# Mutating a minibinder against a winged helix-turn-helix regulator

The target was a winged helix-turn-helix transcriptional regulator from Actinomycetes.

Target sequence: MASARQVSGPCQAWPEDSGFIREVLDRIGDKWTVLTISTLSGGSLRYSDLQASVAGISQRMLTQTLKHLERDGLLTRTAHAEVPPRVEYALTDLGRSLIDAVRGMVDWAVAHHGEVAGNRAVSAVNGVGRARAVAG

Starting binder sequence: SPEDAEDEREFEELMEGLRGAITEDQLVLRYVAFAMLRHKALRRGTPRGRRLARRIDRVLEEIAERLRQ

Every structure and binding outcome described here was computed, and none was measured.

## Valine 28 to alanine and leucine 67 to histidine

The first candidate changed two binder residues. Val28, in helix 2, had rested against the target's Val102, Arg103 and Val106, while Leu67, in helix 3, only grazed the last two. The mutations were expected to lower affinity, and the starting design remained the incumbent.

Ala28 no longer reached the target's Val102. His67 hydrogen-bonded to the target's Asp107, and the binder's Asp25 gained a salt bridge with Arg103. These polar gains may have failed to repay the lost nonpolar packing, although neither mutation was tested alone.

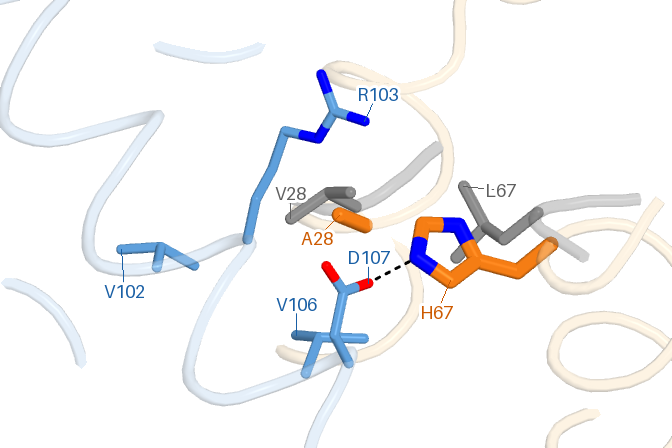
Valine 28 to alanine and leucine 67 to histidine beside the target's Val102, Arg103, Val106 and Asp107, with old side chains gray, new ones orange and target residues blue. In every panel, a dashed line is a polar contact in that particular model; the text counts only contacts that most of the models share.

## Leucines 14 and 29 to isoleucine

The binder's Leu14, in helix 1, had touched the target's Leu35. Its Leu29, in helix 2, lay among the target's Val34, Ile37, Ser38, Ile99 and Val102. With both changed to isoleucine, the predicted interaction was severely undermined.

No reliable binding geometry emerged. Isoleucine is as large as leucine but branches nearer the backbone, so a mismatch of shape at either site was plausible.

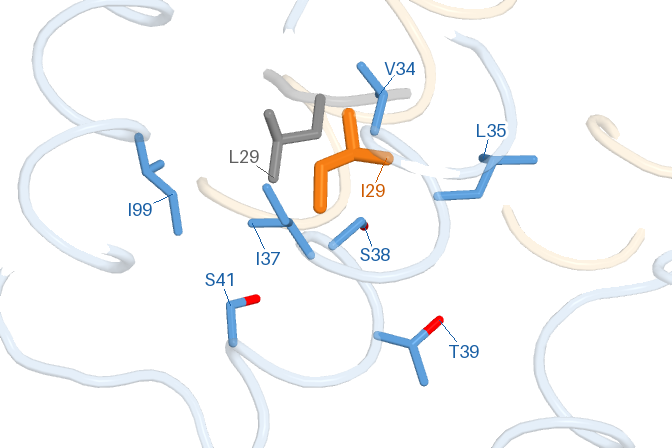
Leucine 29 to isoleucine, overlaid on the earlier pose, near the target's Val34, Ile37, Ser38 and Ile99.

## Glutamine 26 to aspartate

Gln26, in the binder's second helix, had formed a hydrogen bond to the backbone of the target's Ser38. The aspartate variant was predicted to lose much of the incumbent's affinity.

Asp26 still hydrogen-bonded to Ser38, so the contacts alone did not explain the drop. Aspartate is shorter, charged and lacks glutamine's amide donor, and it may have been costly to strip of water here.

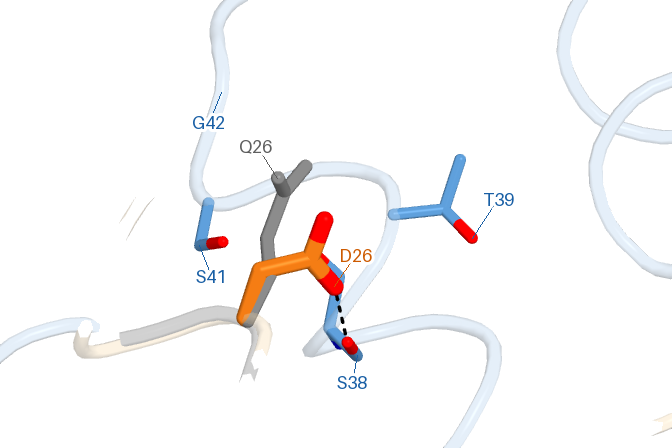
Glutamine 26 to aspartate beside the target's Ser38, Thr39, Ser41 and Gly42.

## Tyrosine 31 to glutamine and alanine 33 to tryptophan

Both mutations fell in binder helix 2, where Tyr31 had covered the target's Val106 and Val110, and Ala33 had met its Leu35. In the prediction, this candidate looked like a far worse binder than the incumbent.

It could not be placed on the target with confidence. Glutamine withdrew an aromatic face from two valines, while tryptophan put a bulky ring where a methyl group had sat. Either could have been responsible.

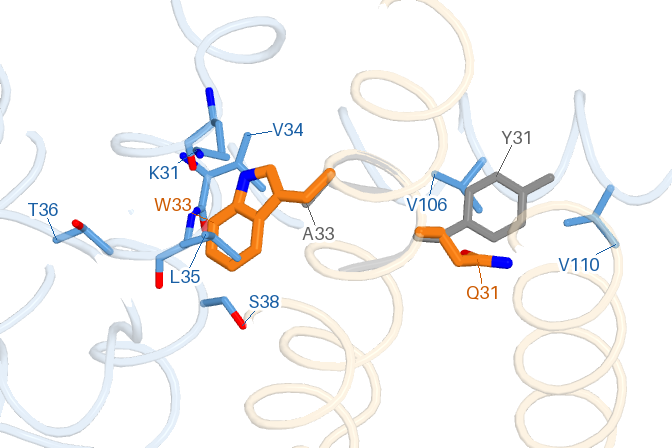
Tyrosine 31 to glutamine and alanine 33 to tryptophan, overlaid on the earlier pose, near the target's Val34, Leu35, Val106 and Val110.

## Leucine 14 to valine and leucine 29 to arginine

This candidate shortened the binder's Leu14, neighbor of the target's Leu35, and put a charge in place of Leu29, which occupied the patch around the target's Ile37 and Ile99. The mutations were expected to lower affinity sharply.

The model offered no dependable pose. Arginine seemed ill suited to such nonpolar surroundings, but its effect could not be separated from that of the smaller valine.

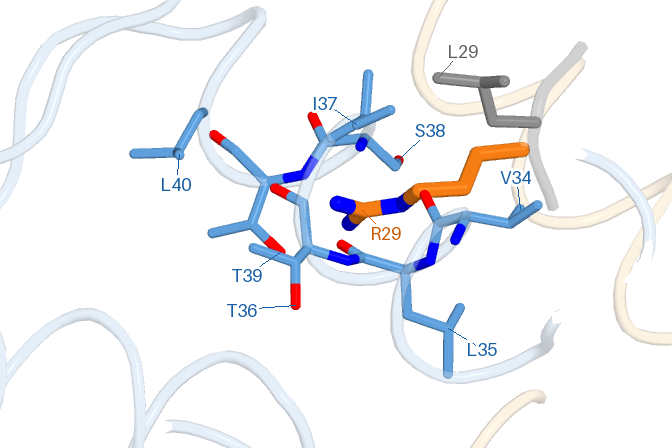
Leucine 29 to arginine, overlaid on the earlier pose, near the target's Val34, Ile37 and Ser38.

## Glutamate 13 to valine and leucine 67 to aspartate

The binder's Glu13, in helix 1, had leaned on Ala55 in a target loop, and Leu67 had sat at the fringe of the target's Arg103 and Val106. Owing to the two mutations, the modelled interaction was greatly weakened.

The binder's position became uncertain, leaving no contacts to interpret. Valine and aspartate both favor helices less than the residues they replaced, so the damage may have been partly to the binder's own fold.

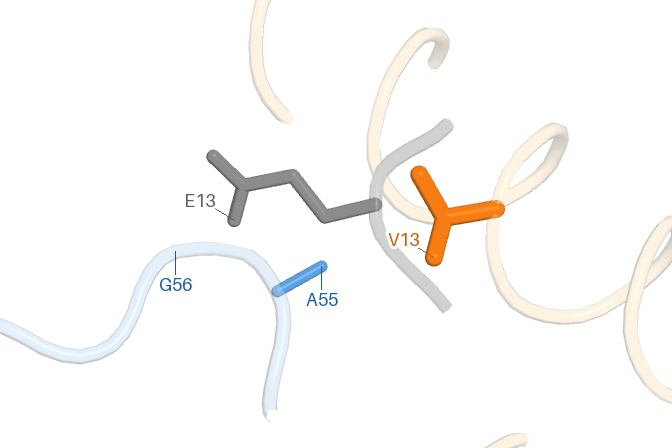
Glutamate 13 to valine beside the target's Ala55 and Gly56.

## Leucine 29 to lysine

Here the binder's Leu29 was mutated alone, at its seat among the target's Val34, Ile37, Ser38, Ile99 and Val102. The lysine variant was predicted to suffer a large loss of affinity.

No convincing complex formed. Lysine probably matched the patch in neither shape nor polarity, since its unbranched chain ends in a charge and none of these neighbors could neutralize it.

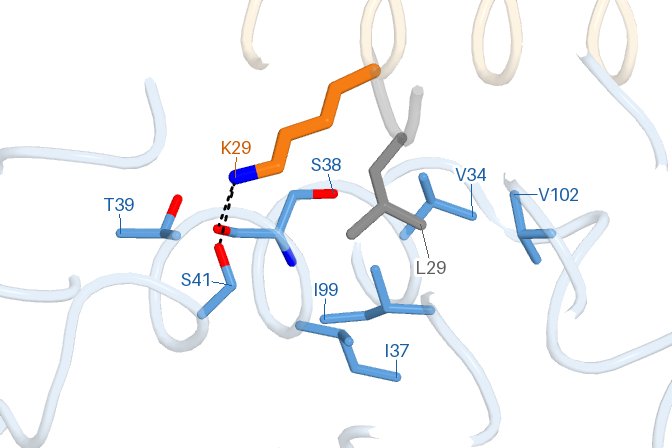
Leucine 29 to lysine among the target's Val34, Ile37, Ser38, Ile99 and Val102.

## Glutamates 10 and 13 to lysine

This candidate reversed two charges on binder helix 1. Glu10 had packed against the target's Lys31 and formed a salt bridge with it, and Glu13 had touched the target's Ala55. As modelled, the variant looked like a much poorer binder than the incumbent.

Its pose was unresolved. Turning attraction to Lys31 into repulsion offered a likely explanation, though position 13 may have contributed.

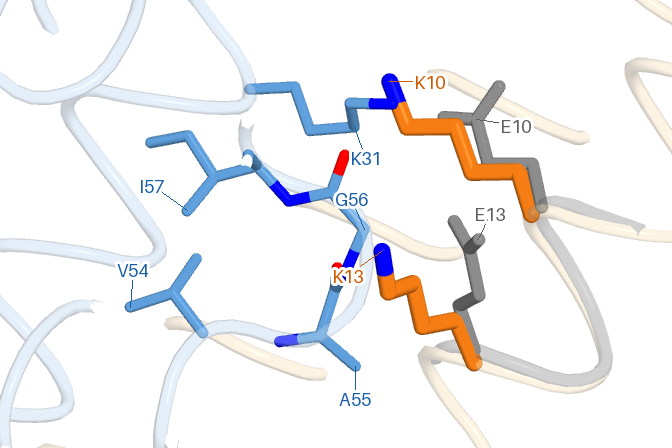
Glutamates 10 and 13 to lysine, overlaid on the earlier pose, near the target's Lys31, Ala55 and Gly56.

## Leucine 29 to isoleucine

Isoleucine was next introduced alone in place of the binder's Leu29, whose partners included the target's Val34, Ile37 and Val102. This mutation was expected to reduce affinity drastically.

Again no trustworthy pose was found, so this change was sufficient without the earlier companion at position 14. Taken with the lysine and arginine variants, it suggested that the site required leucine's shape as well as its hydrophobicity.

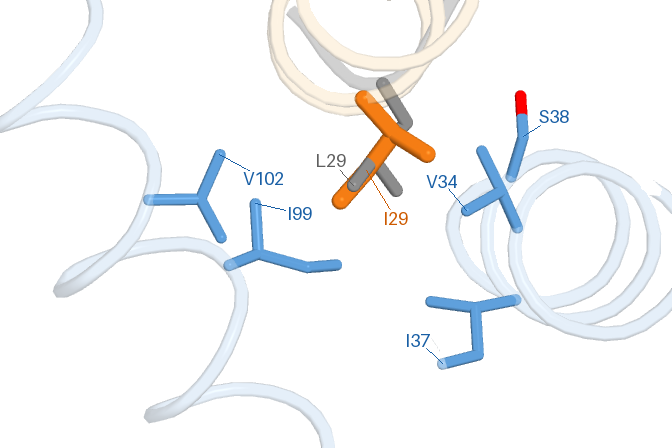
Leucine 29 to isoleucine among the target's Val34, Ile37, Ser38, Ile99 and Val102.

## Leucine 67 to glutamate

The binder's Leu67 had made only glancing contact with the target's Arg103 and Val106. With glutamate in its place, the computed interaction was badly undermined.

No secure placement resulted, and so light a contact hardly explained the loss. Every candidate with a polar residue here had fared worse, which hinted that leucine helped hold the binder's helices together or shielded the edge of the interface.

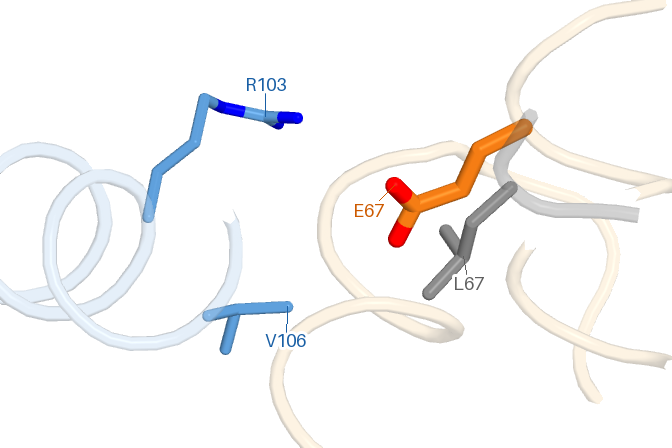
Leucine 67 to glutamate near the target's Arg103 and Val106.

## Alanine 33 to valine

Ala33, in binder helix 2, had touched the target's Leu35. The valine variant was predicted to gain affinity, and it became the incumbent.

Val33 kept that contact and also reached the target's Val34. Its added methyl groups probably filled spare room against a nonpolar surface. The earlier tryptophan might have overfilled the same space, although that candidate had also lost Tyr31.

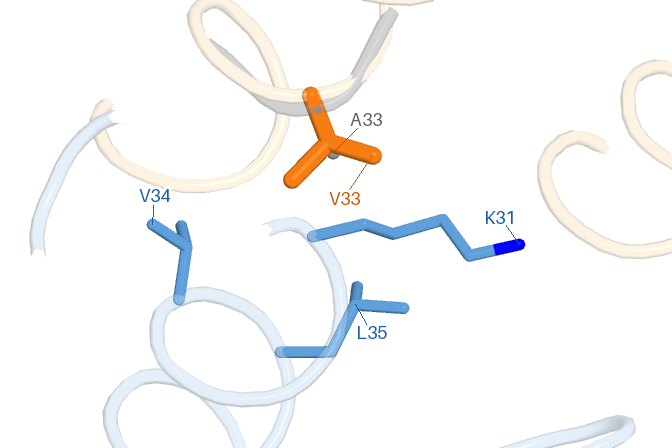
Alanine 33 to valine beside the target's Lys31, Val34 and Leu35.

## Glutamate 24 to serine and arginine 30 to histidine

Two more residues of binder helix 2 were changed in the Val33 design. Glu24 had formed a salt bridge with the target's Arg103, and Arg30 had lain against its Leu35. The variant looked, by prediction, like a better binder than the incumbent, and both mutations were carried forward.

Ser24 hydrogen-bonded to Arg103, and His30 kept the contact with Leu35. Shorter side chains may have given up less freedom on binding, but the contacts supplied no clear reason, and neither mutation could be credited alone.

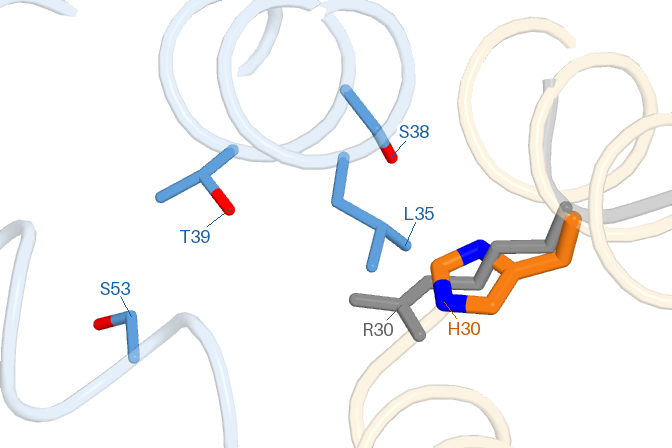
Arginine 30 to histidine near the target's Leu35, Ser38, Thr39 and Ser53.

## Glutamate 13 to glutamine and serine 24 to glutamate

This candidate neutralized the binder's Glu13, next to the target's Ala55, and reverted Ser24, the hydrogen-bonding partner of the target's Arg103. The pair was expected to lower affinity and was not retained.

Gln13 still met Ala55, and Glu24 restored the salt bridge. That bridge was thus no guarantee of improvement, though the contacts did not reveal which mutation carried the cost.

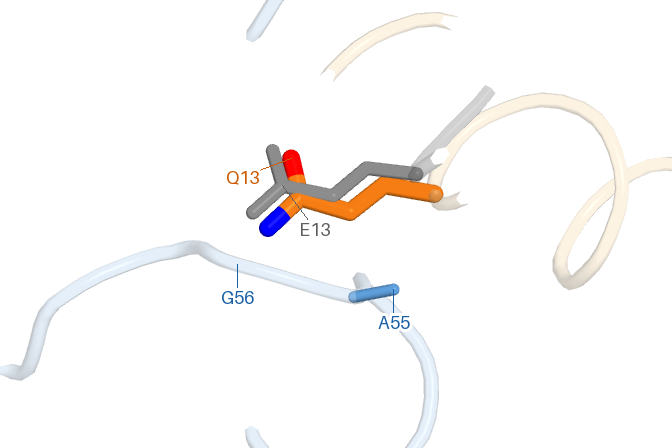
Glutamate 13 to glutamine beside the target's Ala55 and Gly56.

## Glutamate 10 to asparagine and glutamate 13 to glutamine

Neutral amides replaced the binder's Glu10, which was paired with the target's Lys31, and Glu13, which rested on the target's Ala55. As a result, the predicted interaction was weakened.

Asn10 held Lys31 by a hydrogen bond instead of a salt bridge, and Gln13 only brushed the target. Elsewhere, the binder's Leu14 reached Lys31 and its Glu16 reached Ala55, while its Met36 lost the target's Asp30. Like the double lysine variant, this suggested that negative charge on this stretch of helix 1 was useful.

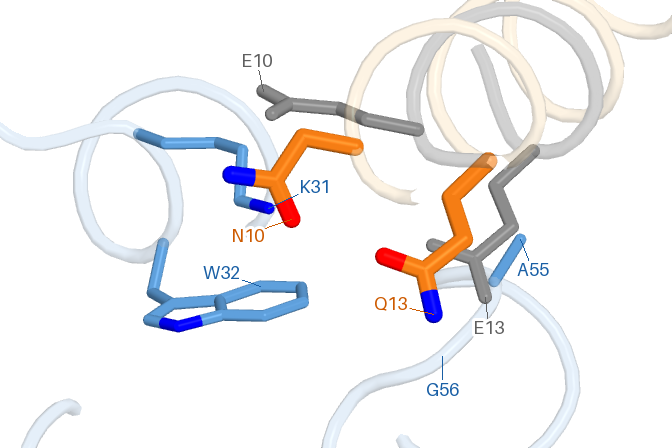
Glutamate 10 to asparagine and glutamate 13 to glutamine near the target's Lys31, Trp32, Ala55 and Gly56.

## Methionine 36 to glutamine

Met36, in binder helix 2, had lain along the target's Gly29, Asp30 and Lys31. The glutamine variant was predicted to keep roughly the same affinity, and the incumbent stayed in place.

Gln36 still packed against Gly29 and hydrogen-bonded to the backbone of the target's Ile28 and Gly29. Accessible backbone apparently allowed polar bonding to compensate for reduced packing.

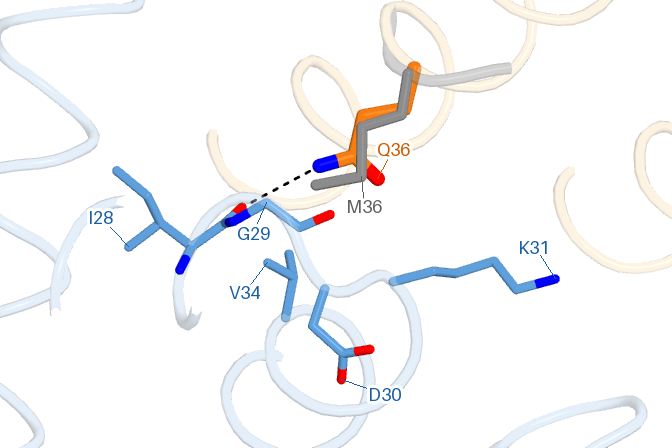
Methionine 36 to glutamine beside the target's Ile28, Gly29, Asp30 and Lys31.

## Glutamate 16 to isoleucine and arginine 48 to glutamate

Neither the binder's Glu16, in helix 1, nor its Arg48, in helix 3, had made lasting contact with the target. With both mutated, the modelled complex looked stronger, and this candidate became the incumbent.

Ile16 settled against the target's Ala55, while Glu48 remained out of steady contact. The added nonpolar contact was the more visible explanation, but an effect of Glu48 on the binder's charge or stability could not be excluded.

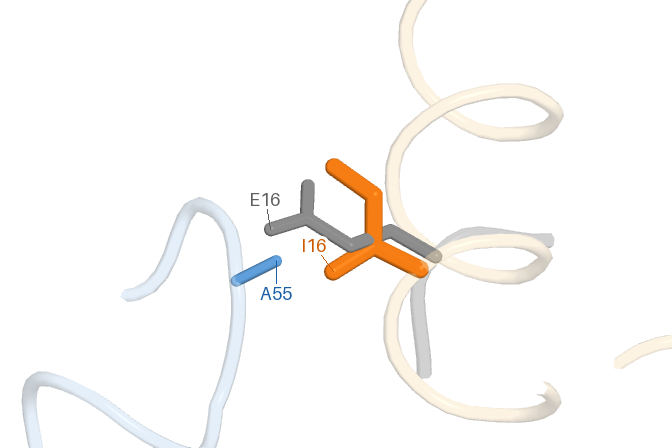
Glutamate 16 to isoleucine beside the target's Ala55.

## Serine 24 to arginine

The binder's Ser24 had been hydrogen-bonded to the target's Arg103. Mutation to arginine was expected to lower affinity, and serine was kept.

Arg24 brought its positive charge close to that of Arg103. Repulsion in place of a hydrogen bond probably accounted for the loss.

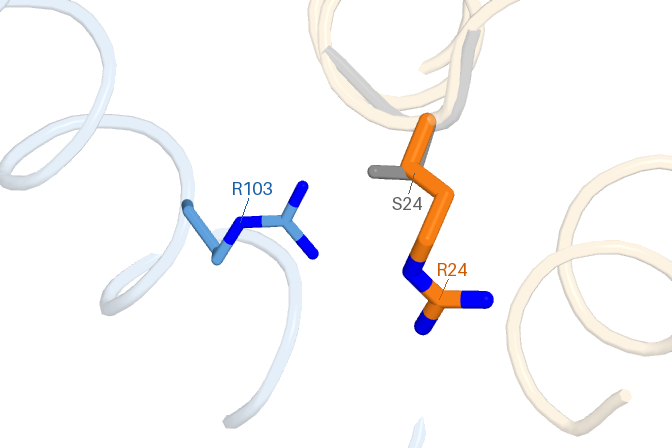
Serine 24 to arginine beside the target's Arg103.

## The resulting design and the target's preferences

The best design combined glutamate 16 to isoleucine, glutamate 24 to serine, arginine 30 to histidine, alanine 33 to valine and arginine 48 to glutamate. It was predicted to bind far better than the starting design, with a confidently modelled interface.

Final binder sequence: SPEDAEDEREFEELMIGLRGAITSDQLVLHYVVFAMLRHKALRRGTPEGRRLARRIDRVLEEIAERLRQ

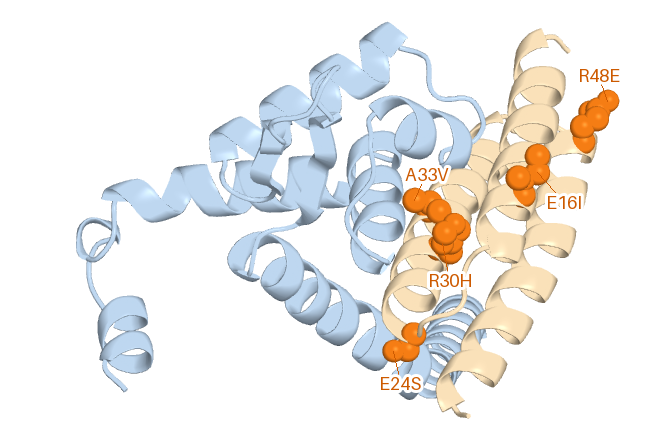
The final complex, with the target pale blue, the binder pale orange and side chains that differ from the start as orange spheres.

The predictions favored a nonpolar core on binder helix 2. This meant leucine specifically at position 29, among the target's Val34, Ile37, Ile99 and Val102, and valine at 33, against its Lys31, Val34 and Leu35. They also supported keeping the binder's Leu14, Val28 and Tyr31, although these were only mutated in pairs.

Around that core, they favored glutamine at binder position 26 for the target's Ser38 backbone, glutamates at 10 and 13 near its Lys31 and Ala55, and leucine at 67. Serine at 24, facing the target's Arg103, was favored together with histidine at 30, as was isoleucine at 16 together with glutamate at 48. Position 36 accepted methionine or glutamine.

The predictions argued against charge or altered branching at binder position 29, acidic residues at 26 or 67, and positive charges facing the target's Lys31 or Arg103.